# Designing a minibinder for the LSF1 phosphatase domain

An arginine stands at the edge of a hydrophobic patch on the tyrosine-protein phosphatase domain of LSF1, the chloroplastic phosphoglucan phosphatase of Arabidopsis thaliana. An 83-residue helical minibinder is modelled against this patch. Every structure and every change in binding described here is a prediction, with no measurement behind it.

Target sequence: RYSKITEQIYVGSCIQTEEDVENLSEAGITAILNFQGGTEAQNWGIDSQSINDACQKSEVLMINYPIKDADSFDLRKKLPLCVGLLLRLLKKNHRVFVTCTTGFDRSSACVIAYLHWMTDTSLHAAYSFVTGLHACKPDRPAIAWATWDLIAMVDDGKHDGTP

Starting binder: SEEEDPNETPEEKRRRKRRRRKKFISLYFQLLGLMALAGEEVDVDAVQEQMRKLARAPDYREGLRIARQLVEDAEDKAERRLQ

In silico complex, binder last:
Amino acid sequence: RYSKITEQIYVGSCIQTEEDVENLSEAGITAILNFQGGTEAQNWGIDSQSINDACQKSEVLMINYPIKDADSFDLRKKLPLCVGLLLRLLKKNHRVFVTCTTGFDRSSACVIAYLHWMTDTSLHAAYSFVTGLHACKPDRPAIAWATWDLIAMVDDGKHDGTP
Amino acid sequence: SEEEDPNETPEEKRRRKRRRRKKFISLYFQLLGLMALAGEEVDVDAVQEQMRKLARAPDYREGLRIARQLVEDAEDKAERRLQ
Repeated sequence: RYSKITEQIYVGSCIQTEEDVENLSEAGITAILNFQGGTEAQNWGIDSQSINDACQKSEVLMINYPIKDADSFDLRKKLPLCVGLLLRLLKKNHRVFVTCTTGFDRSSACVIAYLHWMTDTSLHAAYSFVTGLHACKPDRPAIAWATWDLIAMVDDGKHDGTP
Repeated sequence: SEEEDPNETPEEKRRRKRRRRKKFISLYFQLLGLMALAGEEVDVDAVQEQMRKLARAPDYREGLRIARQLVEDAEDKAERRLQ
């Protein structure tokens, strides 16, 4: 189950079967960015080898970057790298399916953060846009904290290079 | 090259600072993503510190040049993974 957010970005729940990969490929998906952890996949009864084999057969690139489920701090700390992965795939002209277990938090948060950080779009507008297209309730505070972390990285109130 | 105007208003200065901030933040995401695609276990704190020093370098253009070179080098490494 998935929703189209932009021409290149789709978001949804985890891939469970070889047929799911085939359907995504037929819809034009060329890359999958997965934030589900291995333990989560096992708990859902997912045969990861079967999914990997289906991706190879369909020439769909699978990228795994686990984020702990329901862990706001892990999401906050990992979001910059998640957005970096998504950005790179998009720049290589991939049509990307961004996924986690339910598609309600981690994957949607990444897409919202991407829109917020890579376009001149407020967090409110990006959140409303994505949640208006996909049934989800991602961790908005984690996205906001990650945004503040980025600003703090580059801004100290003076241009320090002076001892 | 970006304009530098010694007579810029406070609002123009804020706009310039925001623009420069956005460039380094964008390069930071790109670097993190490319390192991960190259198969590296990314030390996010180390990359963040490296980028922070470049963003705050006394010579803005030299800091930006080095940051862009880091991304370009990481892109070369990541190209093999995506193929």

That arginine is target Arg88. The binder's first helix lays Ile25, Tyr28, Phe29, Leu32, Ala36 and Leu37 across the patch, which includes target Pro80, Leu81, Leu85, Met118 and Leu150. Its second helix rests on target Met153 and Val154, beside the acidic rim formed by Asp155 and Asp156. Its third helix offers carboxylates to target Arg88 and Lys92.

Each trial edits the current lead, initially the starting binder, and is judged against it.

## The acidic rim and the hydrophobic patch

What does R21H do in the first helix? The edit is computed to be slightly favorable and enters the current lead. Binder Arg21 lies against target Val154 and forms a salt bridge with Asp155. Histidine gives up the bridge, but touches both residues and hydrogen-bonds to the Val154 backbone, so the shorter side chain may sit a little more snugly.

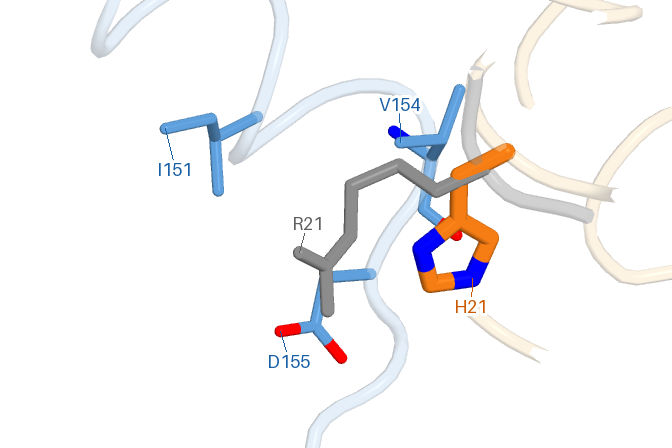
R21H, with the old side chain in gray, the new one in orange and target Ile151, Val154 and Asp155 in blue. These views use one predicted model apiece and draw its polar contacts as dashes; the text goes by what most predictions agree on, which may be fewer bonds.

How do S26L, F29V and E79D fare together? They are computed to be favorable, and all three are carried forward. Binder Leu26 rests on target Met118, which serine only grazes. Binder Val29 keeps target Val83 and Met118 but loses phenylalanine's reach to Pro80, Trp117 and Leu150. Binder Asp79 retains the salt bridge to target Arg88, though not to Lys92. A smaller residue at 29 may let the helix settle, since binder Gln30 now meets target Leu87, but the credit cannot be assigned to one edit.

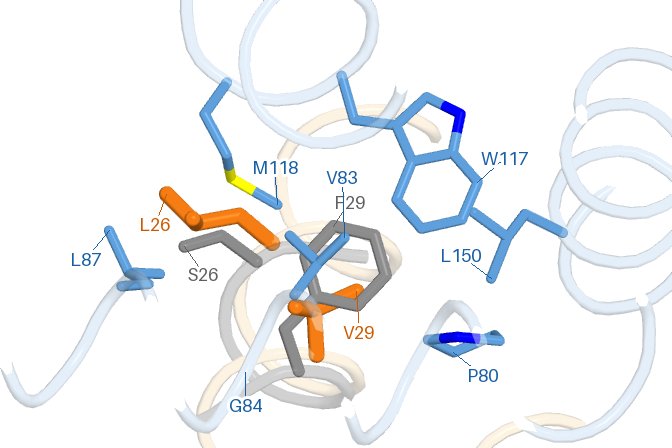
F29V and S26L among target Pro80, Val83, Leu87, Trp117, Met118 and Leu150.

What follows from K13R, Q48I and Q50K? Predicted binding is about the same, so the current lead stands. Binder residue 48 lies on target Met153 as either glutamine or isoleucine, suggesting that extra hydrophobicity adds little there. Neither Arg13 nor Lys50 of the binder holds a lasting contact with the target.

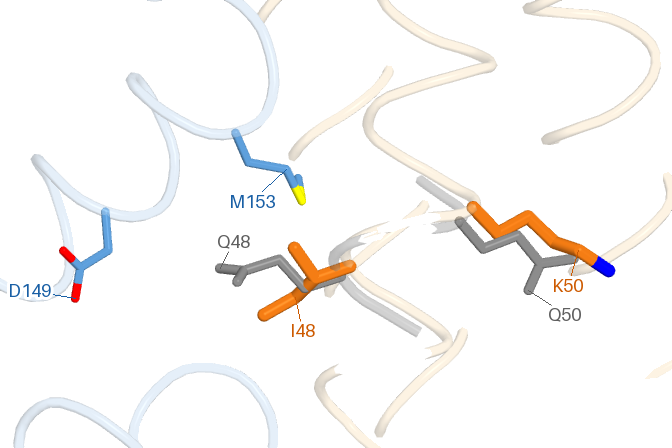
Q48I and Q50K, shown with target Asp149 and Met153.

## Around target Arg88

What happens with L26F, G33R and E75D? This combination is computed to be strongly unfavorable and is dropped. Binder Gly33 lightly brushes target Leu81, Gly84 and Leu85, whereas arginine brings a long, positive side chain up against target Arg88. Binder Phe26 keeps target Met118 and adds Leu87, and binder Asp75 preserves the salt bridge to Arg88. The whole binder shifts, and its Lys17 and His21 lose polar bonds at the acidic rim. Crowding and charge repulsion at 33 are the likeliest cause, although that edit is not tested alone.

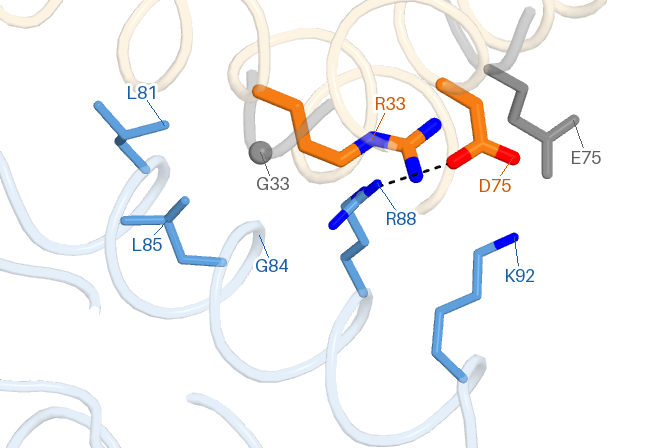
G33R and E75D near target Gly84, Leu85, Arg88 and Lys92.

## The target's terminal loop and the edges of the patch

Does E4Q, in the binder's opening loop, matter? It is computed to be neutral and is not kept. Neither side chain engages the target steadily. Contacts elsewhere rearrange, with binder Lys17 trading target Asp156 for His159 and Thr162, to no net effect.

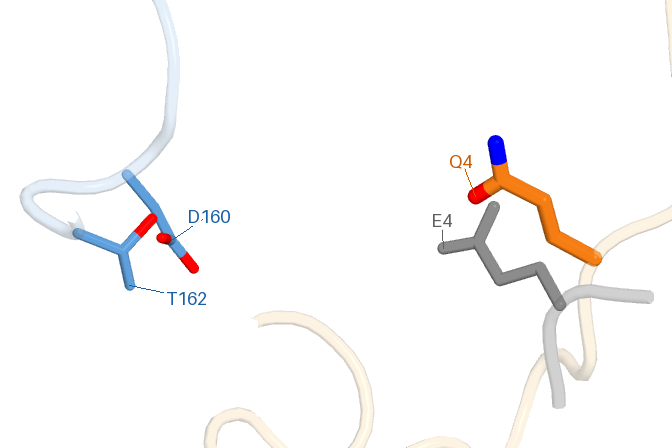
E4Q, shown with target Asp160 and Thr162.

Where do H21R, L26T and R56H leave the design? They leave it level with the current lead in predicted binding, and none is retained. Binder Arg21 hydrogen-bonds to the target backbone at Pro163 instead of Val154, while binder Thr26 scarcely reaches target Met118. At binder position 56, histidine keeps arginine's backbone bond to target Asp155 and loses those to Ala152 and Met153, but leans on Val154. Small gains and losses may cancel.

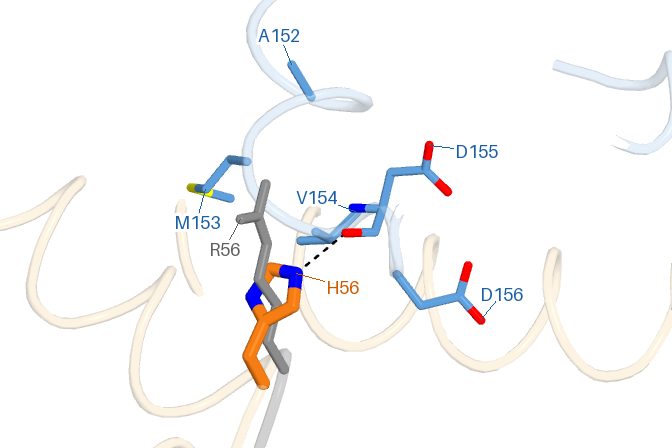
R56H beside the target stretch from Ala152 to Asp156.

What is the effect of K17R, H21R and P58V? The computed effect is negligible, and the current lead stays. Binder Arg17 pairs with target Asp155 and Asp160, where lysine pairs with Asp155 and Asp156, and it also hydrogen-bonds to His159. Binder Arg21 bridges to target Asp155, and binder position 58 stays out of contact. Polar bonds to an exposed loop may earn little because water competes for the same groups.

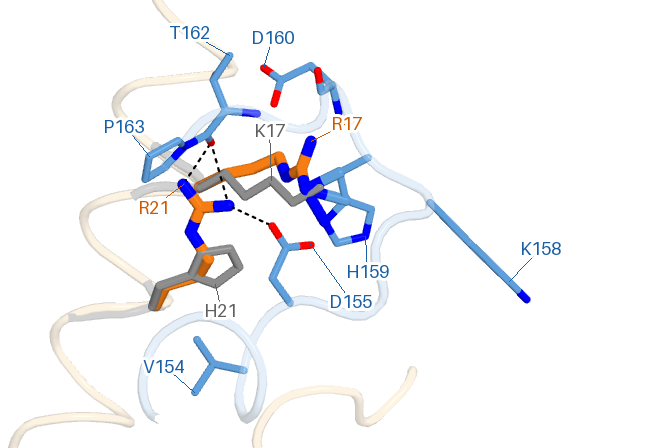
K17R and H21R with target Val154, Asp155, His159, Asp160, Thr162 and Pro163.

How does the binder respond to E4K, R20T and K22N? Modelled binding hardly moves, and the edits are set aside. Binder positions 4 and 20 have no stable target partner before or after. Binder Asn22 loses lysine's salt bridge to target Asp120, so that pair is either dispensable or offset by others, such as a new one between binder Arg14 and target Asp160.

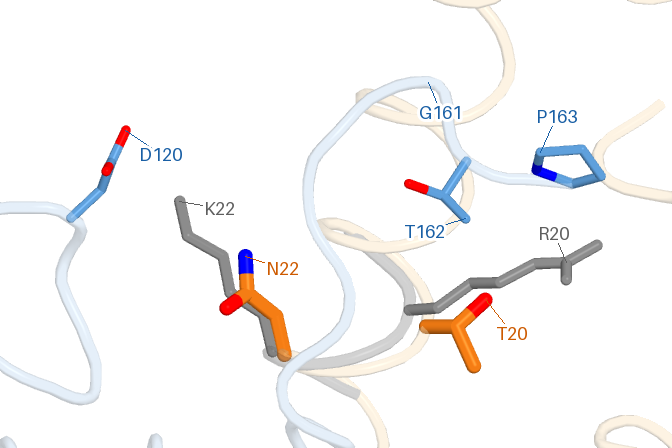
K22N and R20T, shown with target Asp120, Gly161, Thr162 and Pro163.

What about L26M, M51Y and Y60F? The trial is computed to be neutral, leaving the current lead in place. Binder Met26 covers target Met118 as leucine does, and binder Tyr51 takes over methionine's contact with target Met153. Binder position 60 makes no lasting target contact with either ring. Both target methionines seem to accept partners of more than one shape.

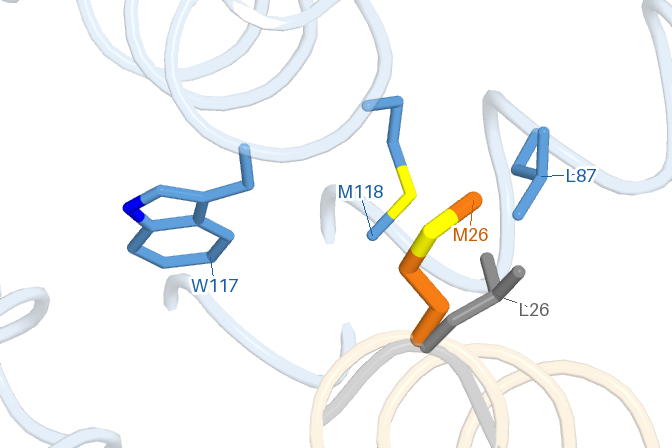
L26M next to target Leu87, Trp117 and Met118.

Do H21R, Y28F and R56H shift the balance? No appreciable change is predicted, and they are not adopted. Binder Phe28 meets target Leu150 and Met153 just as tyrosine does, which suggests that the ring matters more than the hydroxyl. Binder Arg21 exchanges a backbone bond for a salt bridge to target Asp155. Binder His56 rests on target Val154 without arginine's backbone bonds.

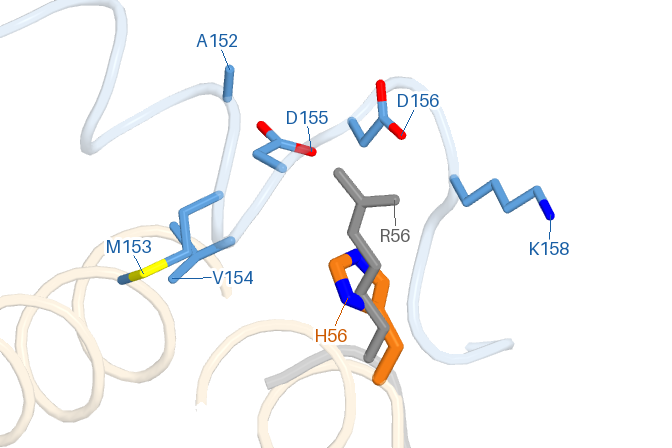
R56H with target Ala152 through Asp156, and Lys158.

What comes of E4P? The computed result is a tie, so the current lead keeps its glutamate. Proline touches target Pro163, where glutamate has no steady partner. Binder Lys13 also gains backbone bonds to the target's terminal loop while binder Lys17 loses its salt bridges, apparently an even trade.

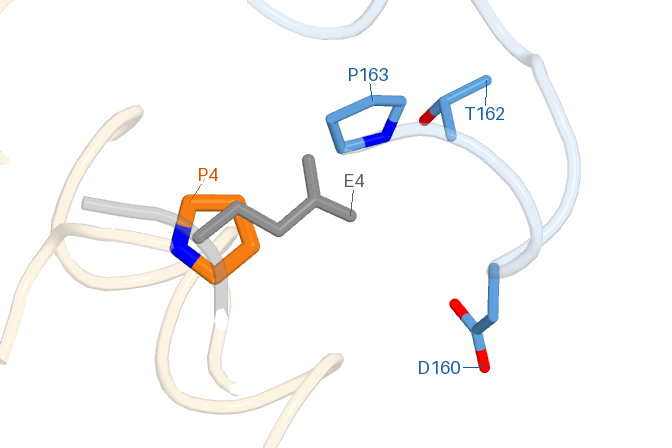
E4P near target Asp160, Thr162 and Pro163.

## The Gly84 helix and the Val154 rim of the target

How do G33A, L34H and R56H compare with the current lead? Together they are computed to be slightly favorable, and all are carried forward. The methyl group of binder Ala33 sits against target Gly84 and Leu85, which glycine only skims. Binder His34 keeps leucine's contact with target Arg88 and adds a hydrogen bond. Binder His56 gains target Val154 but, of arginine's backbone bonds, keeps only that to Asp155. Meanwhile, binder Tyr28 and Val29 reach target Pro80, and binder Leu26 leaves target Met118. Since R56H also appears in neutral trials, positions 33 and 34 are the more plausible sources of the gain, though neither is isolated.

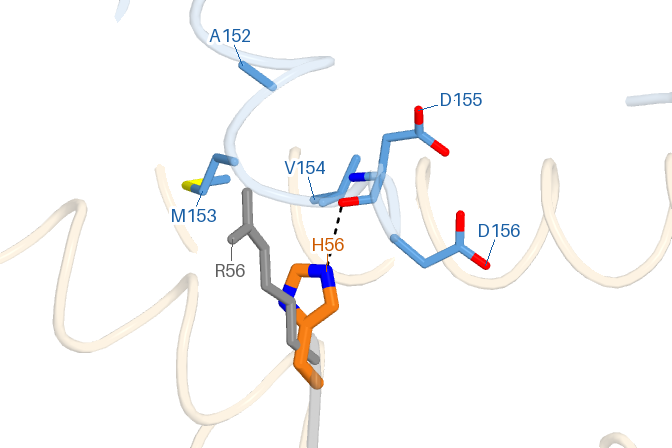
R56H alongside target Ala152, Met153, Val154, Asp155 and Asp156.

What does H21R do alone in this setting? The reversal is computed to be neutral, and histidine stays. Arginine loses the backbone bond to target Val154 but gains one to Thr162, along with a salt bridge to Asp155. Histidine's slight earlier advantage therefore seems to depend on the surrounding design.

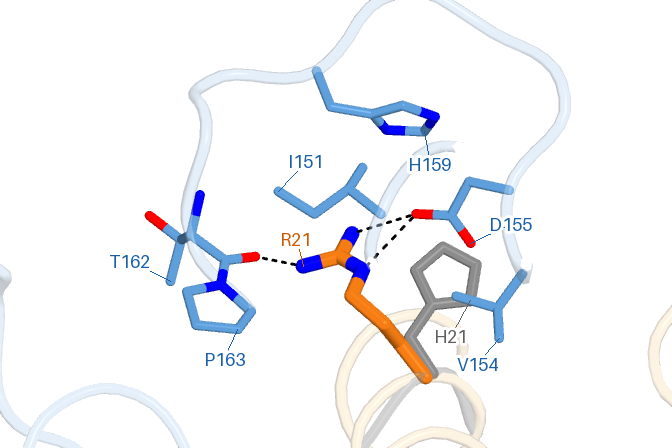
H21R with target Ile151, Val154, Asp155, Thr162 and Pro163.

And if H21R comes with H56A and I66R? Predicted binding is essentially unchanged, as is the current lead. Binder Arg21 trades its backbone bond for salt bridges to target Asp155 and Asp160, and binder position 66 remains out of contact. Binder Ala56 gives up histidine's hold on target Val154, Asp155 and Asp156. Either that hold contributes little, or new backbone bonds from binder Arg20 and Arg52 compensate.

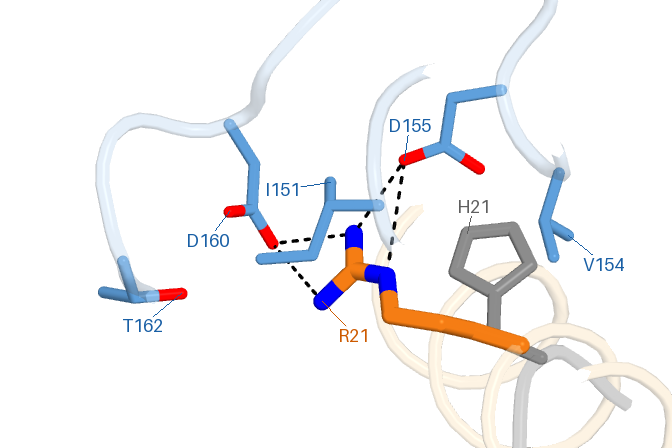
H21R with target Ile151, Val154, Asp155 and Asp160.

What results from P10E, A33G and D79E? These edits are computed to be unfavorable and are discarded. Binder position 10 has no steady target contact either way, and binder Glu79 bridges to target Arg88 and Lys92 just as aspartate does in the current lead. Binder Gly33, however, loses alanine's close fit on target Gly84 and Leu85. Binder Val29 also slips off target Pro80 and Gly84, and binder Gln30 off target Leu87. The missing methyl is the most likely explanation, although the other edits cannot be excluded.

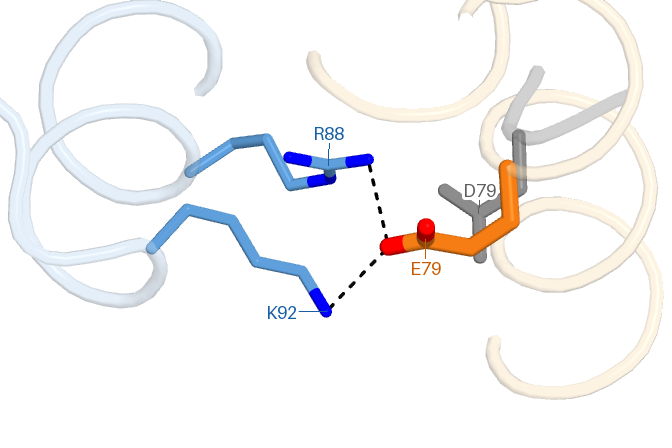
D79E facing target Arg88 and Lys92.

## The whole interface

The best design overall carries R21H, S26L, F29V, G33A, L34H, R56H and E79D. Relative to the start, this set is computed to be strongly favorable, and the interface is predicted with confidence.

Final binder: SEEEDPNETPEEKRRRKRRRHKKFILLYVQLLAHMALAGEEVDVDAVQEQMRKLAHAPDYREGLRIARQLVEDAEDKADRRLQ

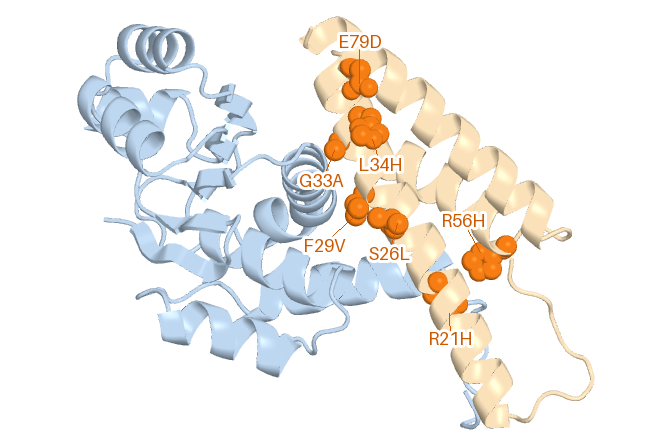
The final complex, with the target in pale blue, the binder in pale orange and side chains that differ from the start as orange spheres.

The predictions favor a closely fitting nonpolar face on the binder's first helix. Binder Ile25 and an aromatic ring at 28 cover target Leu150, Met153 and Val154, while binder Val29, Leu32, Ala33, Ala36 and Leu37 cover target Pro80, Leu81, Gly84 and Leu85. Compact side chains appear to suit the middle of this face, with valine at 29 and alanine at 33, though the evidence comes from grouped edits. Beside target Arg88, the favored design places a hydrogen-bonding histidine at 34 and a carboxylate at 79.

The edges are more tolerant. Binder positions 21, 26 and 56 accept different side chains, and extra polar contacts with the target's terminal loop bring no consistent predicted gain. Position 33 appears to need the most care: glycine seems to leave the space underfilled, and the choice most worth avoiding is a bulky, positive side chain there, next to target Arg88.